Researcher: What surface does the binder cover on Drosophila dopamine N-acetyltransferase?

Target: MIEQGTCIVALDEHNPERILGCVIAGVLVPSSLDSFAAQALAAKDNIWGKMVTLLMKASVEGNVYERYGVSKVLLSHMTTVDPSMRGKGLGTRLAAALMEVGRIKGYEVMIAFCSSFYSARQKRAMGMECIYSLAYADYKDESGEVIFKPPAPHTHLQFLAIRL

Starting binder: MWENLFKEELSKEEIEQVKKQKYEYYKQFGVSEELFKKISTIAKKNLLEEYKKNPEDYKGFDPDNLLKLI

Predicted structure:
Amino acid sequence: MIEQGTCIVALDEHNPERILGCVIAGVLVPSSLDSFAAQALAAKDNIWGKMVTLLMKASVEGNVYERYGVSKVLLSHMTTVDPSMRGKGLGTRLAAALMEVGRIKGYEVMIAFCSSFYSARQKRAMGMECIYSLAYADYKDESGEVIFKPPAPHTHLQFLAIRL
Amino acid sequence: MWENLFKEELSKEEIEQVKKQKYEYYKQFGVSEELFKKISTIAKKNLLEEYKKNPEDYKGFDPDNLLKLI
Repeated sequence: MIEQGTCIVALDEHNPERILGCVIAGVLVPSSLDSFAAQALAAKDNIWGKMVTLLMKASVEGNVYERYGVSKVLLSHMTTVDPSMRGKGLGTRLAAALMEVGRIKGYEVMIAFCSSFYSARQKRAMGMECIYSLAYADYKDESGEVIFKPPAPHTHLQFLAIRL
Repeated sequence: MWENLFKEELSKEEIEQVKKQKYEYYKQFGVSEELFKKISTIAKKNLLEEYKKNPEDYKGFDPDNLLKLI
């Protein structure tokens, strides 16, 4: 199934071809796990497939649909901001815009999977709650080897949620 | 960035496969190839800034290897 997404872009007013920031979002439903499983199989254990598998684990264990009594959620998949805009609140403004679009489109819950300390902190500061957390040091393959070894301070994958 | 999660050195073929799969994932949410390239440029800038700001945090990481995935 091809899912429809929402993309909000901040442009440089003096050079509109330059993007200063972007947020990509889409719908997630319980059957999205089948799509993740297909992507993981096609990736044959490369780094992309390992990431998809991690998100599947977080999706199952976070239990967002039952936890909030909903049958779909708005996934804020990615937010990126040009470094020239650091300290100017653009990431927060993009997130607020996405939440308003989500309300207009009838979503009751927005979620994010935050692989980095900084993205998780920003989302918690906006009022999102952490409903699942997994330390990378605890995430191991069948032979007991740690799968993800990010640089400090990125220690946990966090599954964050907020009612809209 | 997702690429920050991985320390392992990858072959040229593995890198190209990962980049293709990443684009196909974003494409399903309506991201055009033009937008994907612009997003990738921002991601590279952010990775380089992180290396400059926090070199001790990236001890043992090869910045060129991570940049290839973006």

Modeller: Its first helix lies across a largely hydrophobic patch around target Ile47, Trp48 and His77. Its second crosses target strands and reaches the charged loop bearing Asp82 and Arg86, while binder loops meet target Pro150 and Pro151. All structures here are modelled, so every effect on binding is a prediction.

Researcher: With that binder as the template, what do the mutations Val18Ile, Asn46Gln and Phe61Leu do?

Modeller: Computed binding goes down. In the first helix, Ile18 loses valine's packing on target Ile47 and Trp48. In the second, the longer Gln46 hydrogen-bonds to target Thr80 instead of Arg86. Loop residue Leu61 lets go of both target prolines. Any of these could contribute.

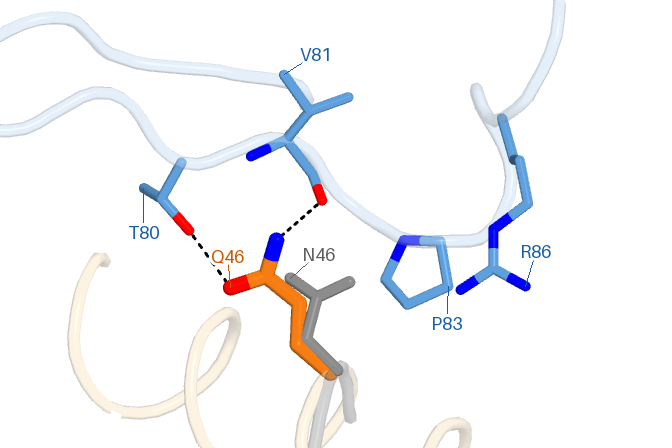
Asn46Gln beside target Thr80, Val81, Pro83 and Arg86, with the old side chain gray, the new orange and the target blue. These views use one predicted model apiece and draw its polar contacts as dashes; some don't hold up in repeat predictions, and the text doesn't count them.

Researcher: What about Val18Leu, Lys22Val and Gln28Arg, all in the first helix?

Modeller: They lower computed binding. Leu18 loses target Asn46, Val22 still touches target Trp48, and Arg28 gains a hydrogen bond to target Ser35. Binder Gln21 also comes off Trp48, so lost packing may outweigh the new bond.

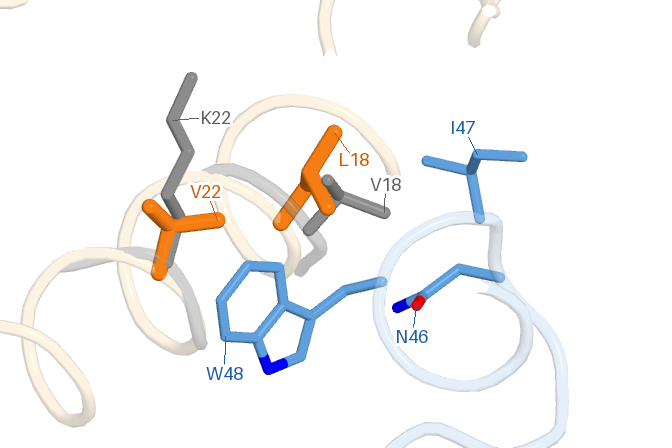
Val18Leu and Lys22Val with target Asn46, Ile47 and Trp48.

Researcher: And Lys22Glu, Lys38Glu and Asn46Ala?

Modeller: Computed binding goes down here too. Glu22 stays against target Trp48, but in the second helix Glu38 loses lysine's hydrogen bond to the target Glu17 backbone. Alanine has no polar side chain to replace binder Asn46's bonds to target Val81 and Arg86.

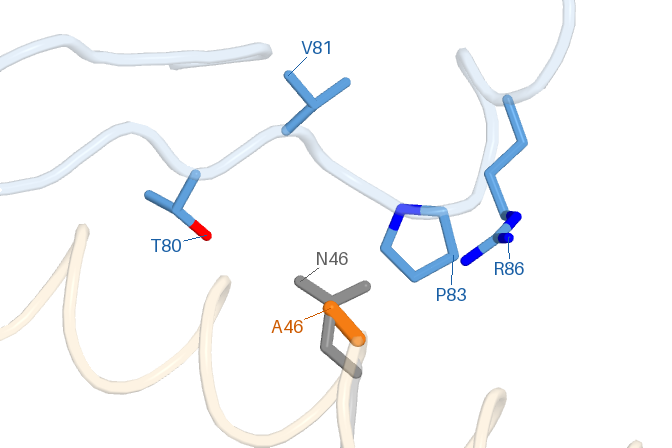
Asn46Ala with target Thr80, Val81, Pro83 and Arg86.

Researcher: How do Tyr26Lys, Val31His and Asn46Asp fare?

Modeller: Computed binding drops sharply, and no reliable pose emerges. Tyr26 in the first helix and Val31 in the following loop normally cover target Ile24, which polar replacements may suit poorly. Aspartate also lacks asparagine's hydrogen-bond donor.

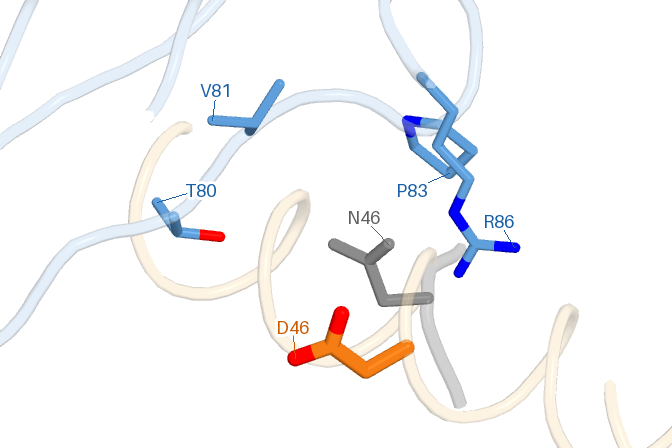
Asn46Asp overlaid on the template's pose, near target Thr80, Val81, Pro83 and Arg86.

Researcher: What happens with Gln17Ala, Lys45Leu and Glu49Asp?

Modeller: Computed binding falls. Binder position 17 has little contact either way. In the second helix, Leu45 gives up lysine's salt bridge to target Asp82, while Asp49 trades packing on target Pro83 for a bridge to Arg86. Binder Trp2 also loses target Met51 and Leu55.

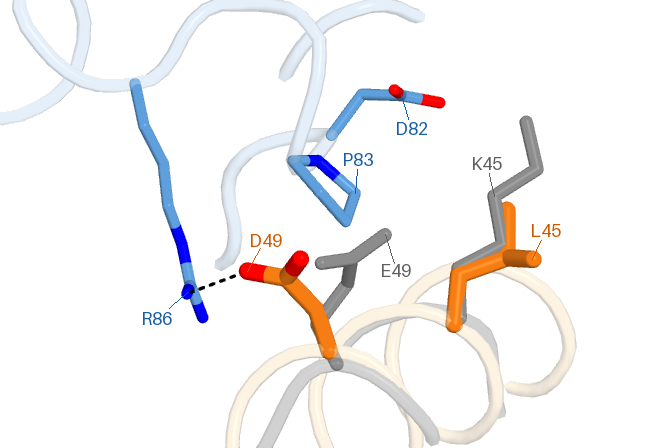
Lys45Leu and Glu49Asp with target Asp82, Pro83 and Arg86.

Researcher: And Phe6Trp, Leu35Ile and Asn46Tyr?

Modeller: This variant sends computed binding down. Trp6, in the opening loop, keeps target Ile47 and adds Lys50, while binder position 35 remains marginal. Tyr46 only grazes target Val81 and Pro83, and its lost hydrogen bonds are a plausible cost.

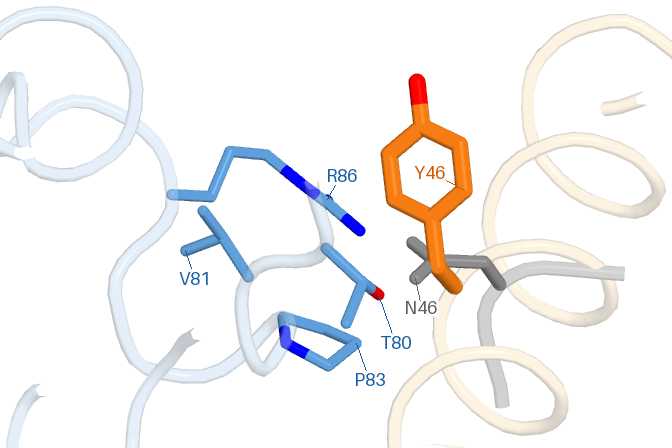
Asn46Tyr with target Thr80, Val81, Pro83 and Arg86.

Researcher: What do Tyr25Phe, Gln28Leu and Ala43Glu give?

Modeller: Computed binding goes up, and this becomes the template. Without the hydroxyl, first-helix Phe25 loses a hydrogen bond to target His77 but keeps its packing and adds target Phe36. Leu28 meets target Ile2, and binder Phe29 gains target Ile24, Ala25 and Leu75. In the second helix, Glu43 hydrogen-bonds to target Thr80, where alanine had no stable contact. The credit can't be divided.

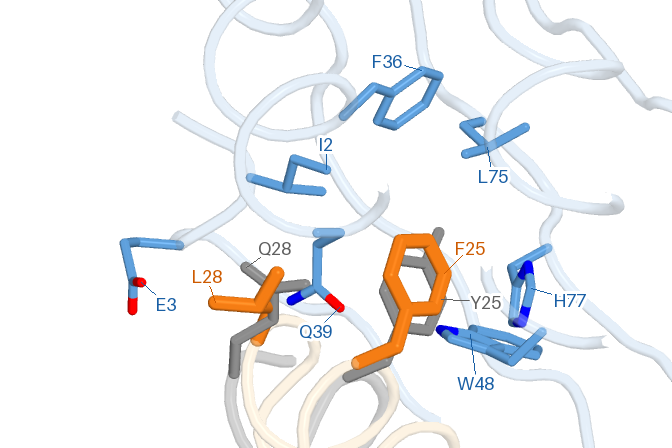
Tyr25Phe and Gln28Leu amid target Ile2, Phe36, Gln39, Trp48 and His77.

Researcher: On that template, what about Gln21Ser, Glu49Tyr and Asp57Ile?

Modeller: Computed binding is essentially unchanged, so the template stays. The shorter Ser21 keeps target Asn46 and Trp48 but loses Ala42 and Ala43. Tyr49 adds packing on target Arg86, and loop residue Ile57 remains peripheral. Gains and losses may cancel.

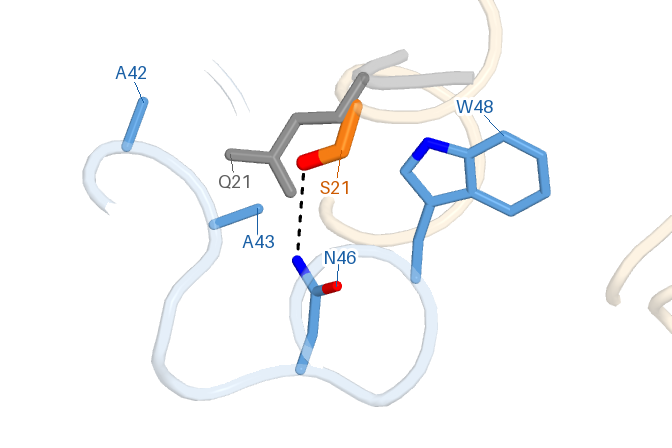
Gln21Ser with target Ala42, Ala43, Asn46 and Trp48.

Researcher: And Lys22Tyr, Lys45Gly and Phe61His?

Modeller: Computed binding goes far down, leaving no dependable pose. The original residues touch target Trp48, Asp82 and Pro151, respectively. Glycine removes a salt bridge and tends to weaken helices, though the cause remains uncertain.

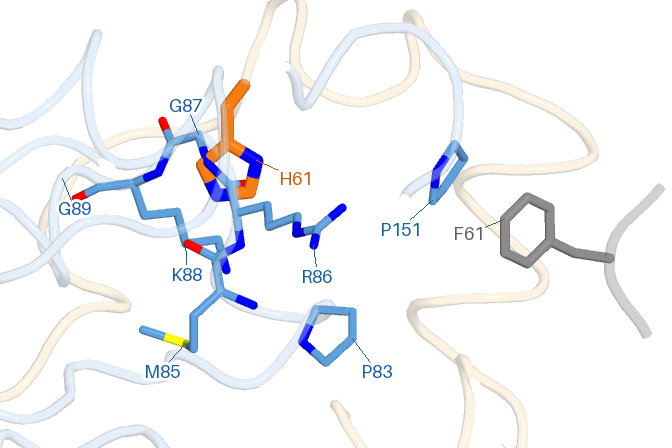
Phe61His overlaid on the template's pose, with target Pro83, Arg86 and Pro151 among the residues drawn.

Researcher: How about Glu24Asp, Lys45Ile and Glu50Ala?

Modeller: The fall in computed binding is large, again without a trustworthy pose. Both binder glutamates, one in each helix, only brush the target. Isoleucine can't bridge to target Asp82, and aspartate is a poorer helix former than glutamate, so either might matter.

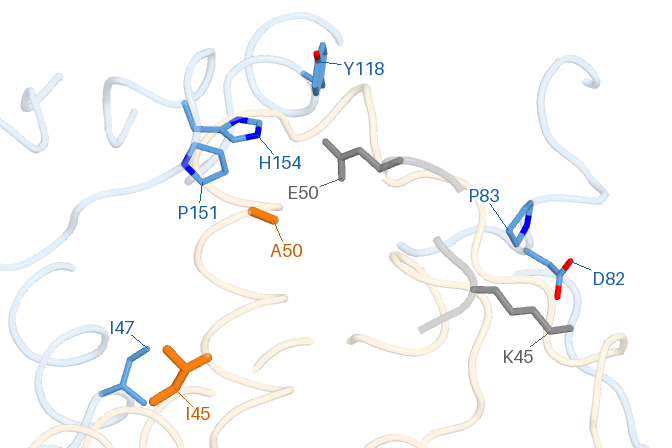
Lys45Ile and Glu50Ala overlaid on the template's pose, near target Asp82, Pro83, Tyr118 and His154.

Researcher: What comes of Asn4Leu, Gln21Asn and Phe61Tyr?

Modeller: Computed binding goes up, making this the template. Asn21, one carbon shorter, loses the bond to target Ala42, keeps Ala43 and Asn46, and adds a backbone hydrogen bond with Trp48. Binder Phe25 gains target Val52 and a backbone bond with Gln39. In the loops, Leu4 leaves target Pro151 and Tyr61 keeps only that proline. A better-seated first helix may explain the rise.

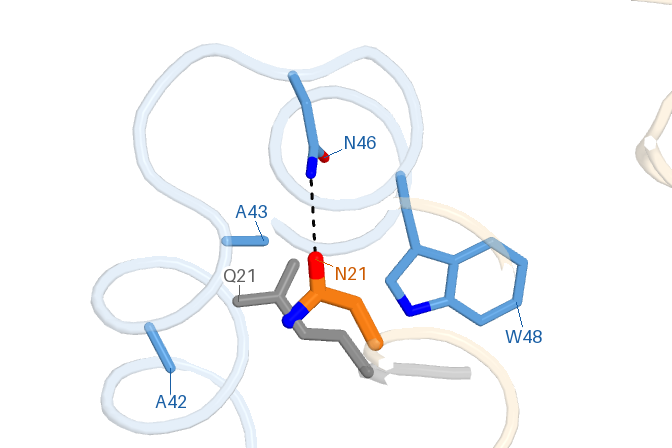
Gln21Asn with target Ala42, Ala43, Asn46 and Trp48.

Researcher: From there, what about Lys22Gln, Glu24Ile and Tyr26Phe?

Modeller: Down goes computed binding. Gln22 keeps target Trp48 and Phe26 adds target Ile24, but binder Ile24 loses glutamate's backbone bond with target Gln39. Binder Val18 and Asn21 both lose their contacts with target Asn46, suggesting a less snug helix.

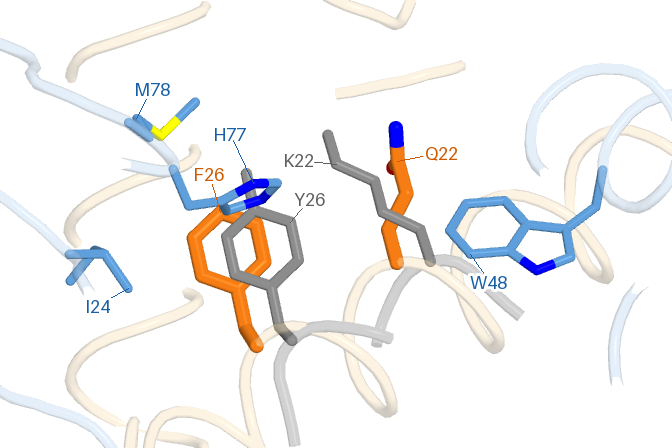
Tyr26Phe and Lys22Gln with target Ile24, Trp48, His77 and Met78.

Researcher: And Asn21Trp, Ile42Asn and Tyr61Phe?

Modeller: Computed binding goes down steeply. Bulky Trp21 packs on target Ala43, Asn46 and Trp48 but loses asparagine's hydrogen bonds. In the second helix, Asn42 trades isoleucine's packing on target Thr80 and Val81 for bonds to Thr80 and Asp82, perhaps too little to repay burying an amide. Phe61 loses target Pro151.

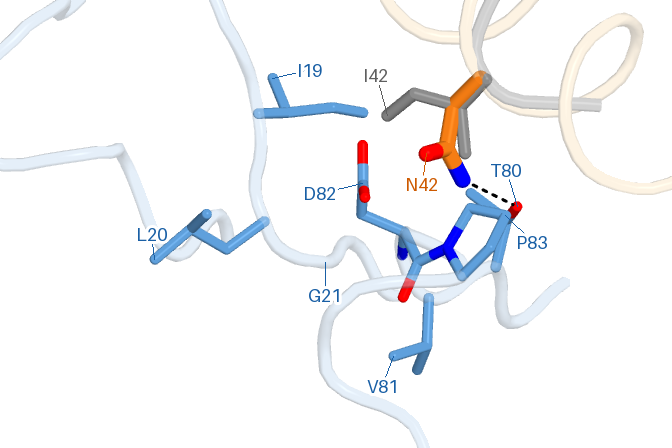
Ile42Asn with target Ile19, Thr80, Val81 and Asp82.

Researcher: What do Ser32Phe, Lys45Tyr and Glu49Asp do?

Modeller: They bring computed binding far down, and the pose is unresolved. Binder loop residue Ser32 has no lasting target contact to lose. Tyr45 can't form the salt bridge to target Asp82, and Glu49 normally rests on target Pro83, but that doesn't explain so large a drop.

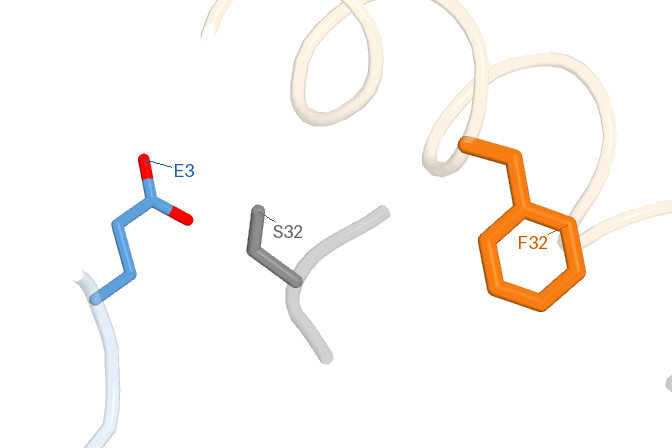
Ser32Phe overlaid on the template's pose, near target Glu3.

Researcher: How do Leu10Gln, Phe25Gln and Phe29Leu compare?

Modeller: Computed binding holds about level, and the template stays. Loop residue Gln10 gains target Ile47, yet Gln25 loses nearly all the ring's packing, and Leu29 keeps only target Ile24 and His77. The contacts don't explain this tolerance.

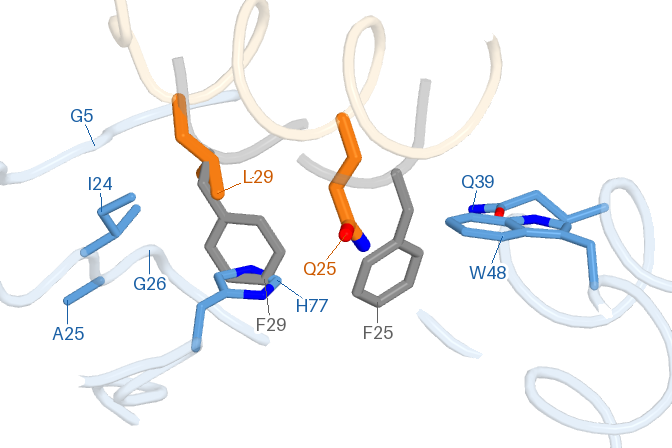
Phe29Leu and Phe25Gln with target Ile24, Gln39, Trp48 and His77.

Researcher: And Phe25Tyr, Phe29Gly and Glu49Asp?

Modeller: Computed binding goes down. Tyr25 regains the hydrogen bond to target His77 but loses target Phe36, Gln39 and Val52. Gly29 has no side chain to cover the strands, which may cost more than Asp49's salt bridge to target Arg86 returns.

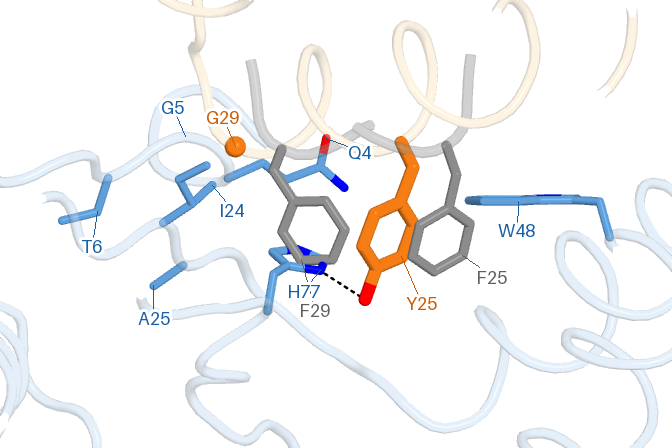
Phe29Gly and Phe25Tyr with target Ile24, Ala25, Trp48 and His77.

Researcher: Which design is best overall?

Modeller: The one carrying Asn4Leu, Gln21Asn, Tyr25Phe, Gln28Leu, Ala43Glu and Phe61Tyr. Its computed binding is far above the start, with a confidently modelled interface.

Final binder: MWELLFKEELSKEEIEQVKKNKYEFYKLFGVSEELFKKISTIEKKNLLEEYKKNPEDYKGYDPDNLLKLI

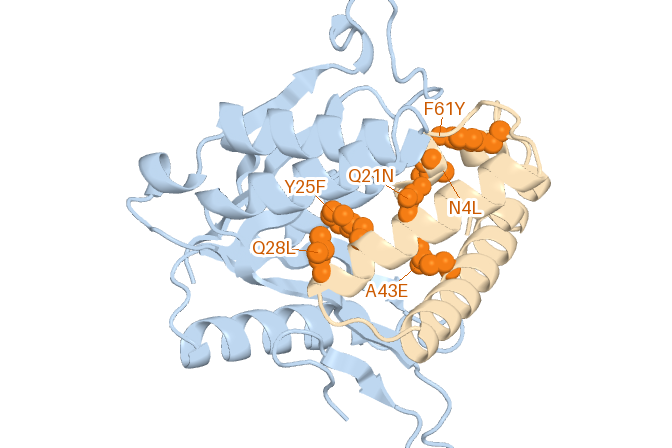
The final complex, with the target pale blue, the binder pale orange and side chains that differ from the start as orange spheres.

Researcher: So what does this target want?

Modeller: The predictions favor broad hydrophobic coverage. Binder Trp2, Leu5 and Phe6 cover target Met51, Tyr136 and Ile47, respectively. Phe25, Tyr26 and Phe29 surround target His77, although glutamine at 25 with leucine at 29 is tolerated in one variant. Binder Ile39 and Ile42 lie on the strands.

They also favor well-placed polar groups: compact binder Asn21 by target Asn46, binder Glu43 and Asn46 by target Thr80, and binder Lys45 by target Asp82. Computed binding falls in every variant that replaces binder Val18, Lys22, Lys45 or Asn46, or introduces Asp49. Those changes are best avoided, as are tryptophan at 21, a polar residue at 42 and glycine at 29, though no mutation is assessed alone.